Biochemist: The target is FliW, a flagellar assembly factor from Clostridia, or possibly one domain of it.

Its sequence: MKIKTKFFGEIEVEEKQIINFVEGIPGFPEYERYVLINDEEVGFTFLQSIDEWSLCFITLPPATIVGDYSFDLSDEAVEKLELEKPEDAITLAILNIPEDFKKMTANLRAPIVINVKNNKGIQELLDGDNYSMKHQVFKGDV

The starting minibinder: MKINYKEMKKLVKKLFKSSGNKENKEEFKIIIAAFLAIILSNPKGEITEEEFEEKFEEMMKILEELRKQ

Here is the predicted structure of the unmutated complex.
Amino acid sequence: MKIKTKFFGEIEVEEKQIINFVEGIPGFPEYERYVLINDEEVGFTFLQSIDEWSLCFITLPPATIVGDYSFDLSDEAVEKLELEKPEDAITLAILNIPEDFKKMTANLRAPIVINVKNNKGIQELLDGDNYSMKHQVFKGDV
Amino acid sequence: MKINYKEMKKLVKKLFKSSGNKENKEEFKIIIAAFLAIILSNPKGEITEEEFEEKFEEMMKILEELRKQ
């Protein structure tokens, strides 16, 4: 099927590429279907809504931002994802990219988690204070 | 002009070559992030060639300052 995207014009998407967010993403519950567009050259992954072209989350792998990123999924999240093994999950941190790009932040406290075996996804809110929702991507004075 | 992500990357690479700067993966990522910020702030997705070149030069000045720290 052909879809319109925020950053890539029209692209062809196969059914097997569709990621289903069973409850949507918080703030966007009506949009459950997404596709990943990877730019390995730059390292961004775009989480593009199939149903709304202007809805696209720009993400980075959390481990590229903090080298020891780790967390335990809640029992509810494991059930919703039907996750059998932890290695079947990939994790993405949604970026906030303001006009002043130096103030870019990553949401490390509420990662996107996707089960690559069944393409189910959620946004998981982590317990505790280990990670920030507004982690600065660029450290240092600029 | 109207720039999608793929064309933006091509223009950035062209400007790196014409400026004589060696392309650095981390600097390329930073510049791409800066141009994404511009696209996100412009709901019609249009940018003039002059605006693009001005922003690129601004980014190279910022990166030069970061190298001195």

Where is the site?

Structural biologist: It spans strands carrying the target's D39, F44, F46, I58 and L60, and loops carrying K6, F7, F8, E41, V42, I97, E99, F101 and F138, among others. All structures and binding outcomes here are predictions from a modeled interface, not measurements. Each variant is compared with the parent, the best design so far.

Biochemist: The binder's K9, in helix 1, forms salt bridges with target D39 and E41. Does K9Y reduce the predicted affinity?

Structural biologist: Yes, it reduces it, and no reliable binding arrangement emerges. Tyrosine presumably cannot replace a positive charge between two acids. The parent stays.

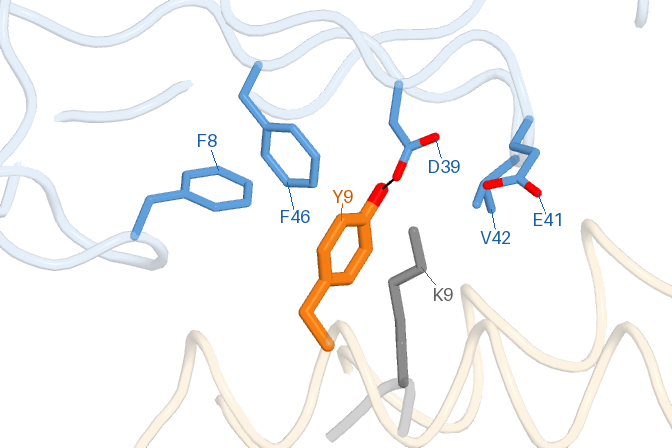
K9Y near target D39, E41 and V42, with the old side chain gray, the new one orange and target residues blue. These views use one predicted model apiece and draw its polar contacts as dashes; the text goes by what most predictions agree on, which may be fewer bonds.

Biochemist: In helix 2, A34 rests on target F101 and A37 on E99. Do you think A34Q with A37P pushes affinity up or down?

Structural biologist: Down, in the prediction. Q34 finds no lasting partner, P37 meets target E99 and F101, and the binder shifts, losing contacts with V42. Proline may distort the helix, but either edit could be responsible. Neither is kept.

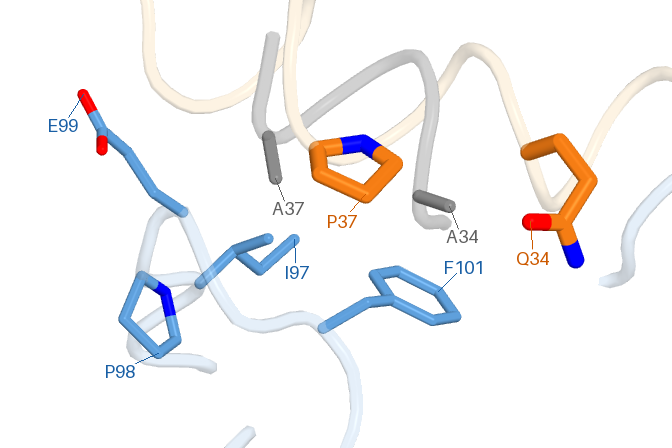
A34Q and A37P near target I97, E99 and F101.

Biochemist: Back to K9 and its salt bridges. Tighter or looser predicted binding after K9A?

Structural biologist: Looser, with no dependable placement, so K9 stays. Since a small replacement suffers as well as a bulky one, the missing charge is the likely cause.

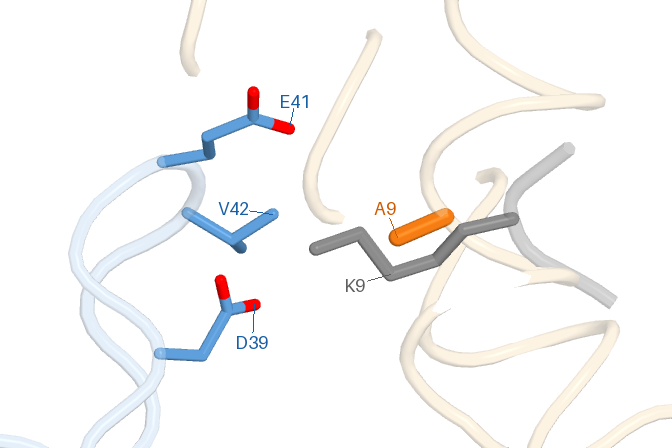
K9A near target D39, E41 and V42.

Biochemist: K9D reverses that charge, and comes with I30Y in helix 2, where isoleucine touches target F101 and F138. Does the pair reduce affinity?

Structural biologist: Yes, the predicted drop is large, and the binder's position becomes uncertain. Aspartate would be expected to repel target D39 and E41, though I30Y may contribute. Both are dropped.

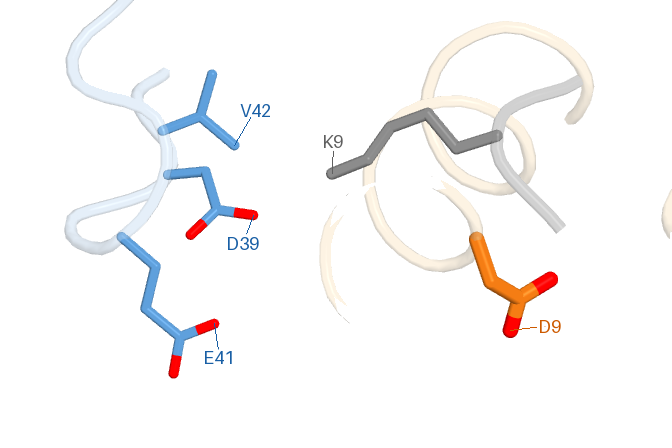
K9D near target D39, E41 and V42.

Biochemist: Y5, in helix 1, lies against target F7, F8 and F46, hydrogen bonds to D39, and pairs its backbone with F7. L66, in helix 3, touches target V142. What's your view of Y5F with L66F, up or down?

Structural biologist: Far down, by prediction, with no trustworthy arrangement. Losing the hydroxyl probably costs the bond to target D39, but I can't separate that from the added bulk at 66. The parent stands.

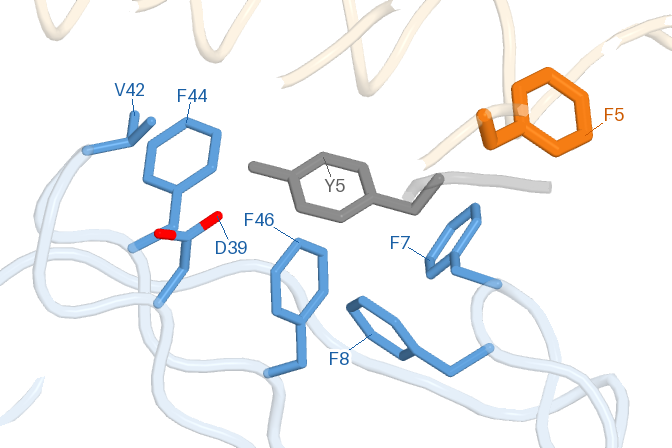
Y5F near target F7, F8, D39 and F46.

Biochemist: L40, in helix 2, sits against target F7 and I97. Tighter or looser after L40D?

Structural biologist: Predicted tighter, making this the new parent. D40 forms a salt bridge with target K6, and binder L66 picks up target G140. The charge pair may help, as may the shorter side chain.

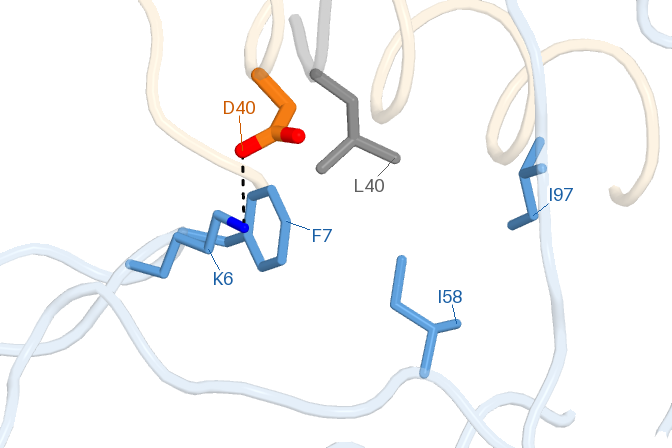
L40D near target K6, F7, I58 and I97.

Biochemist: L36, a helical turn earlier, nestles among target F7, F46 and I58. Does L36F lower the affinity?

Structural biologist: Yes, sharply in the model, which no longer places the binder with confidence. The pocket probably has too little room for a rigid ring. Leucine stays.

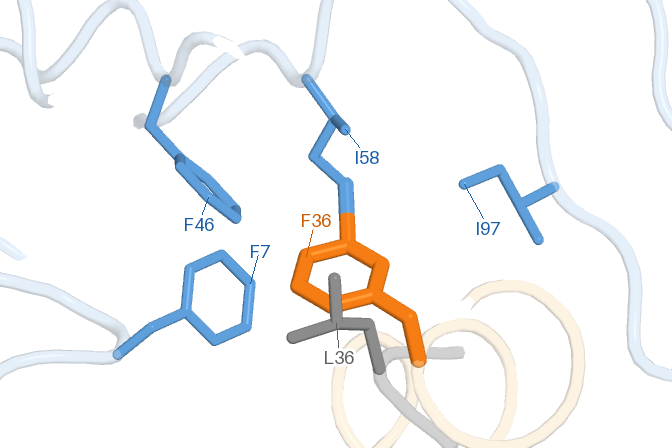
L36F near target F7, F46, I58 and I97.

Biochemist: L63, in helix 3, touches target F101. Would you expect L63K to move affinity up or down?

Structural biologist: Down is the prediction, so it is discarded. K63 makes no persistent target contact, and binder L66 loses target G140. A charge likely suits this hydrophobic spot poorly and may unsettle helix 3.

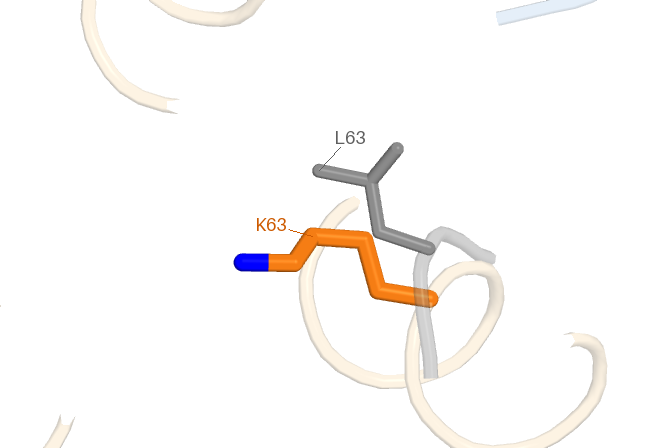
L63K, with the old binder overlaid on the new pose and no target residue near enough to draw.

Biochemist: K29, in helix 2, lies across target V42, F44 and L60. Tighter or looser with K29F?

Structural biologist: Tighter, as modeled, and it becomes the parent. F29 keeps those neighbors and adds target M104 and F138, although binder A33 and A34 lose contacts. An aromatic ring plausibly fills this greasy patch without the cost of burying a charge.

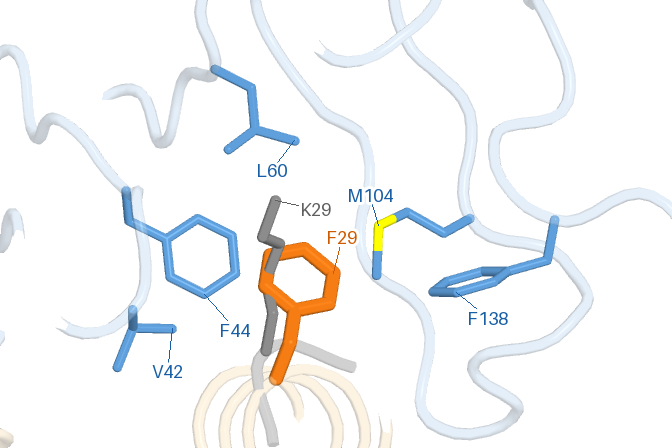
K29F near target V42, F44, L60, M104 and F138.

Biochemist: D40 pairs with target K6 and touches F7. Does D40E weaken predicted binding?

Structural biologist: Yes, it weakens it. The salt bridge survives, but binder P43 and K44 lose target K6 and W53, respectively. The extra length may nudge that region away, so charge alone seems insufficient. D40 remains.

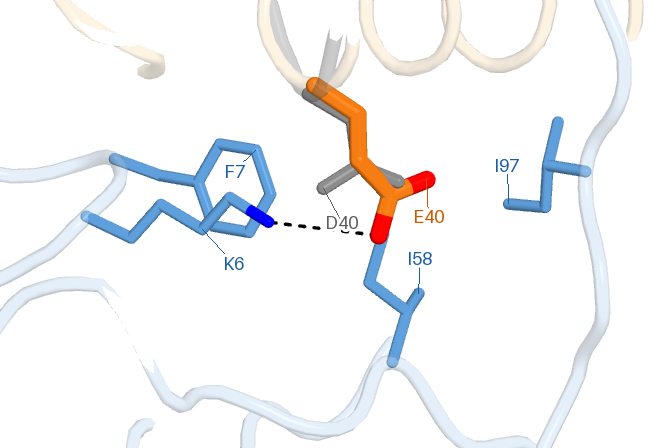
D40E near target K6, F7, I58 and I97.

Biochemist: Next door, I39 leans on target F7. In your opinion, does I39M send affinity up or down?

Structural biologist: Neither direction, the prediction suggests. M39 only grazes target K6 and F7, and gains elsewhere come with losses. This looks like a tolerant edge position. The parent is unchanged.

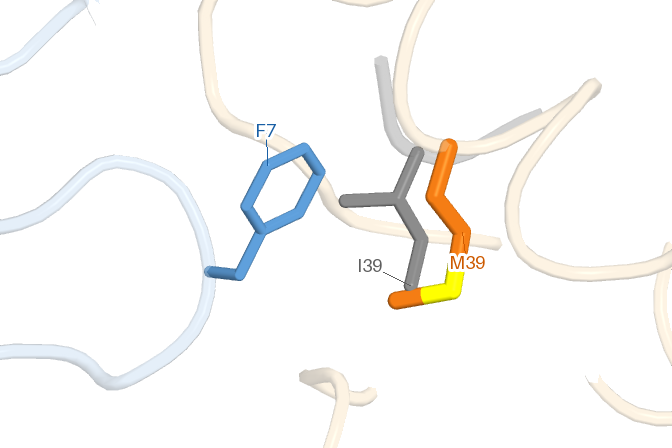
I39M beside target F7.

Biochemist: N4, in the loop before helix 1, touches target F8. Tighter or looser after N4T?

Structural biologist: Looser in the model, so N4 stays. T4 still touches target F8, while binder D40 and P43 lose contacts farther away. The local contacts don't explain the result.

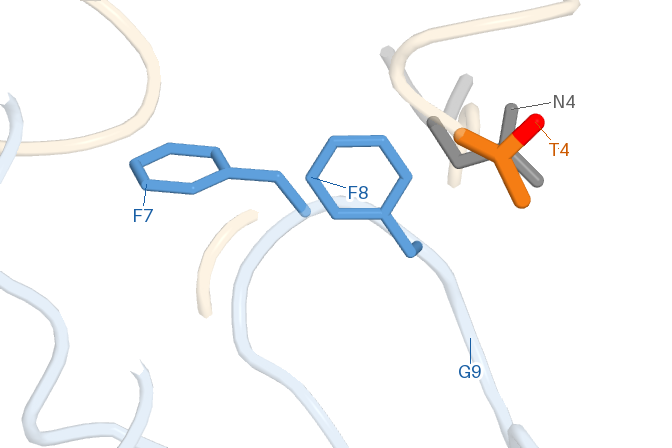
N4T near target F7, F8 and G9.

Biochemist: E23, in a binder loop, has no stable target contact in this parent, and A33, in helix 2, just brushes target F44, I97 and M104. Does E23P with A33S reduce affinity?

Structural biologist: No, it raises the predicted affinity, and both carry forward. S33 meets target F138, binder K6 gains a backbone hydrogen bond with target F7, and P23 stays clear. Proline may stiffen the loop or remove an acid near target E41, but neither edit can take the credit alone.

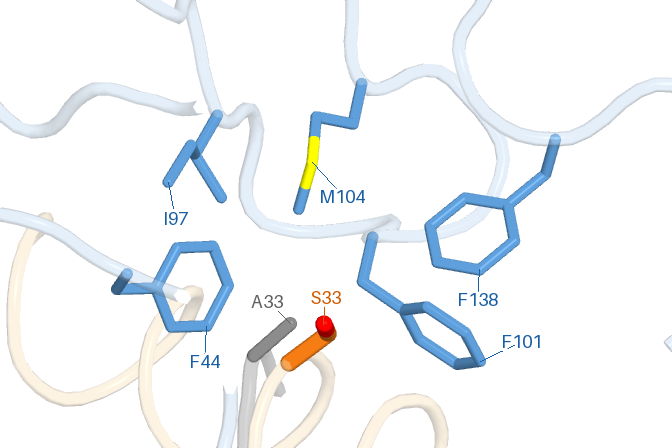
A33S near target F44, I97, M104 and F138.

Biochemist: D40 now has a salt bridge and a backbone hydrogen bond to target K6, and touches F7 and I58. What's your opinion of D40V, up or down?

Structural biologist: Up, by prediction, giving a new parent. V40 settles against target F7 and I97, and binder S41 reaches target E99. So the salt bridge is dispensable. With aspartate favored over leucine and glutamate, and valine over aspartate, I infer that compactness matters most here.

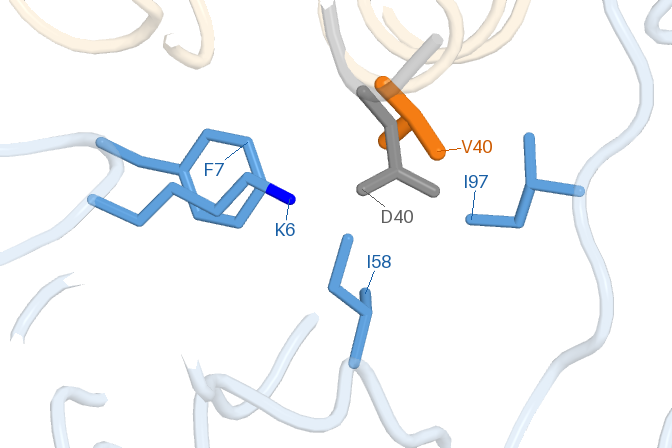
D40V near target K6, F7, I58 and I97.

Biochemist: In this parent, N4 touches target F7. Tighter or looser with N4E?

Structural biologist: Predicted looser, and not retained. E4 merely skims target F7, F8 and G9, and binder K6 loses its backbone bond to F7. Asparagine may shape the start of helix 1 better than either threonine or glutamate.

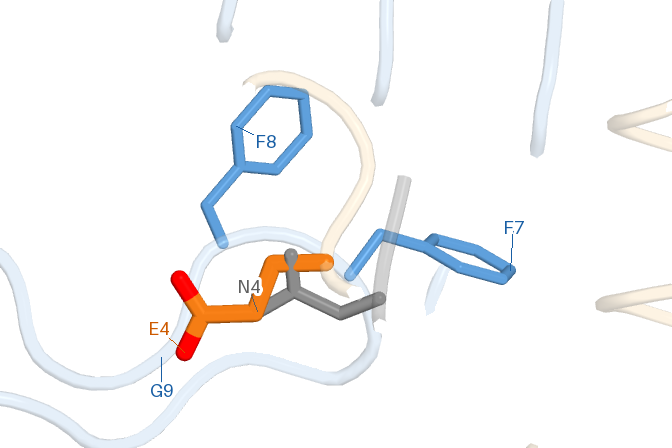
N4E near target F7, F8 and G9.

Biochemist: F28, in helix 2, covers target E41 and V42. Does F28W cost affinity?

Structural biologist: Yes, the model says it does. W28 keeps target E41 but loses V42, perhaps because the larger ring cannot sit as closely. F28 stays.

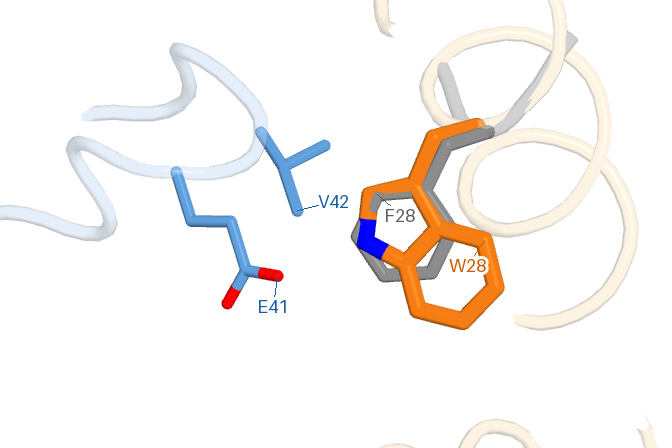
F28W near target E41 and V42.

Biochemist: I39 still touches target F7, while M60, in helix 3, has no regular target partner. Do you see I39M with M60V pushing affinity up or down?

Structural biologist: Neither way, as far as the prediction goes. M39 holds on to target F7 and V60 stays off the interface, consistent with tolerant positions. Neither edit is adopted.

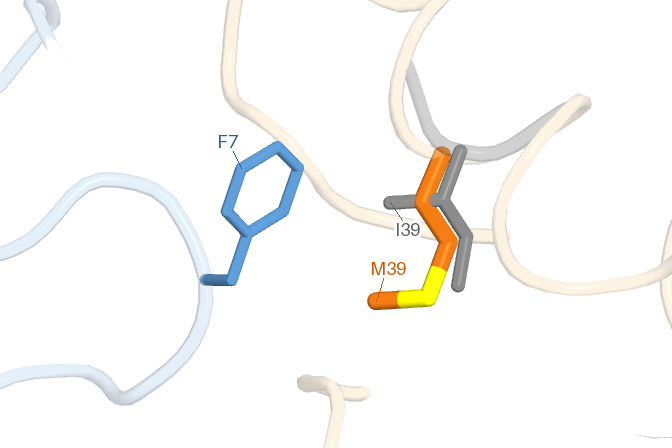
I39M next to target F7.

Biochemist: S33 rests against target F138. Tighter or looser after S33I?

Structural biologist: Predicted much looser, so serine stays. I33 touches target F44, F101, M104 and F138, but binder F29 loses target L60 and V137. The bulkier side chain probably props the helix away, so extra contacts need not mean a better fit.

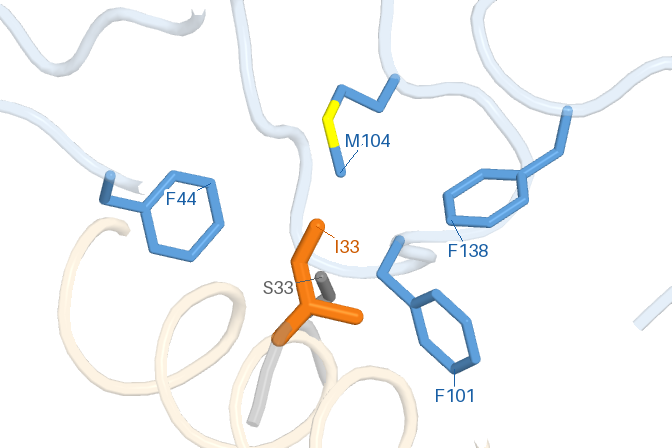
S33I near target F44, F101, M104 and F138.

Biochemist: Which design is best overall?

Structural biologist: The one carrying E23P, K29F, A33S and L40V. It has a confidently modeled interface and is predicted to bind far better than the start.

Its sequence: MKINYKEMKKLVKKLFKSSGNKPNKEEFFIIISAFLAIIVSNPKGEITEEEFEEKFEEMMKILEELRKQ

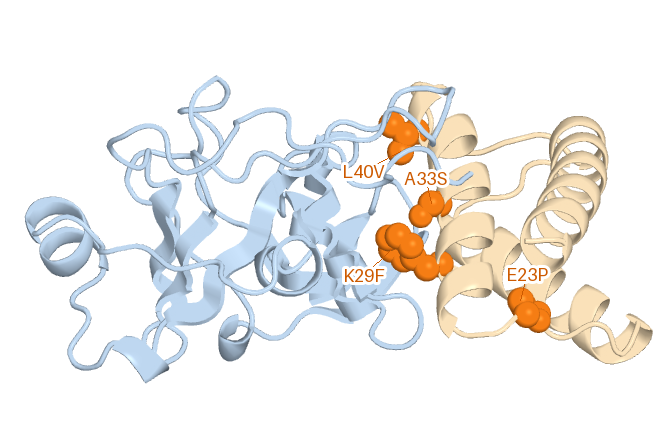
The final complex, with the target pale blue, the binder pale orange and side chains that differ from the start as orange spheres.

Biochemist: What does this target want from a binder?

Structural biologist: In helix 1, the predictions favor a positive K9 facing target D39 and E41, with K13 also pairing with E41. Y5 lies against target F7, F8 and F46 and bonds to D39, although its role was never isolated. Just before it, asparagine is preferred at 4.

Along helix 2, they favor hydrophobic side chains sized to their spaces: phenylalanine at 28 over target V42, phenylalanine at 29 in the patch around F44, L60 and F138, leucine at 36 against I58, and compact valine at 40 beside F7 and I97. Position 33 seems to need something small, while 39 accepts isoleucine or methionine.

They argue against removing the charge at 9, adding bulk at 28, 33 or 36, placing longer side chains at 40, or putting lysine at 63, and more tentatively against proline inside helix 2.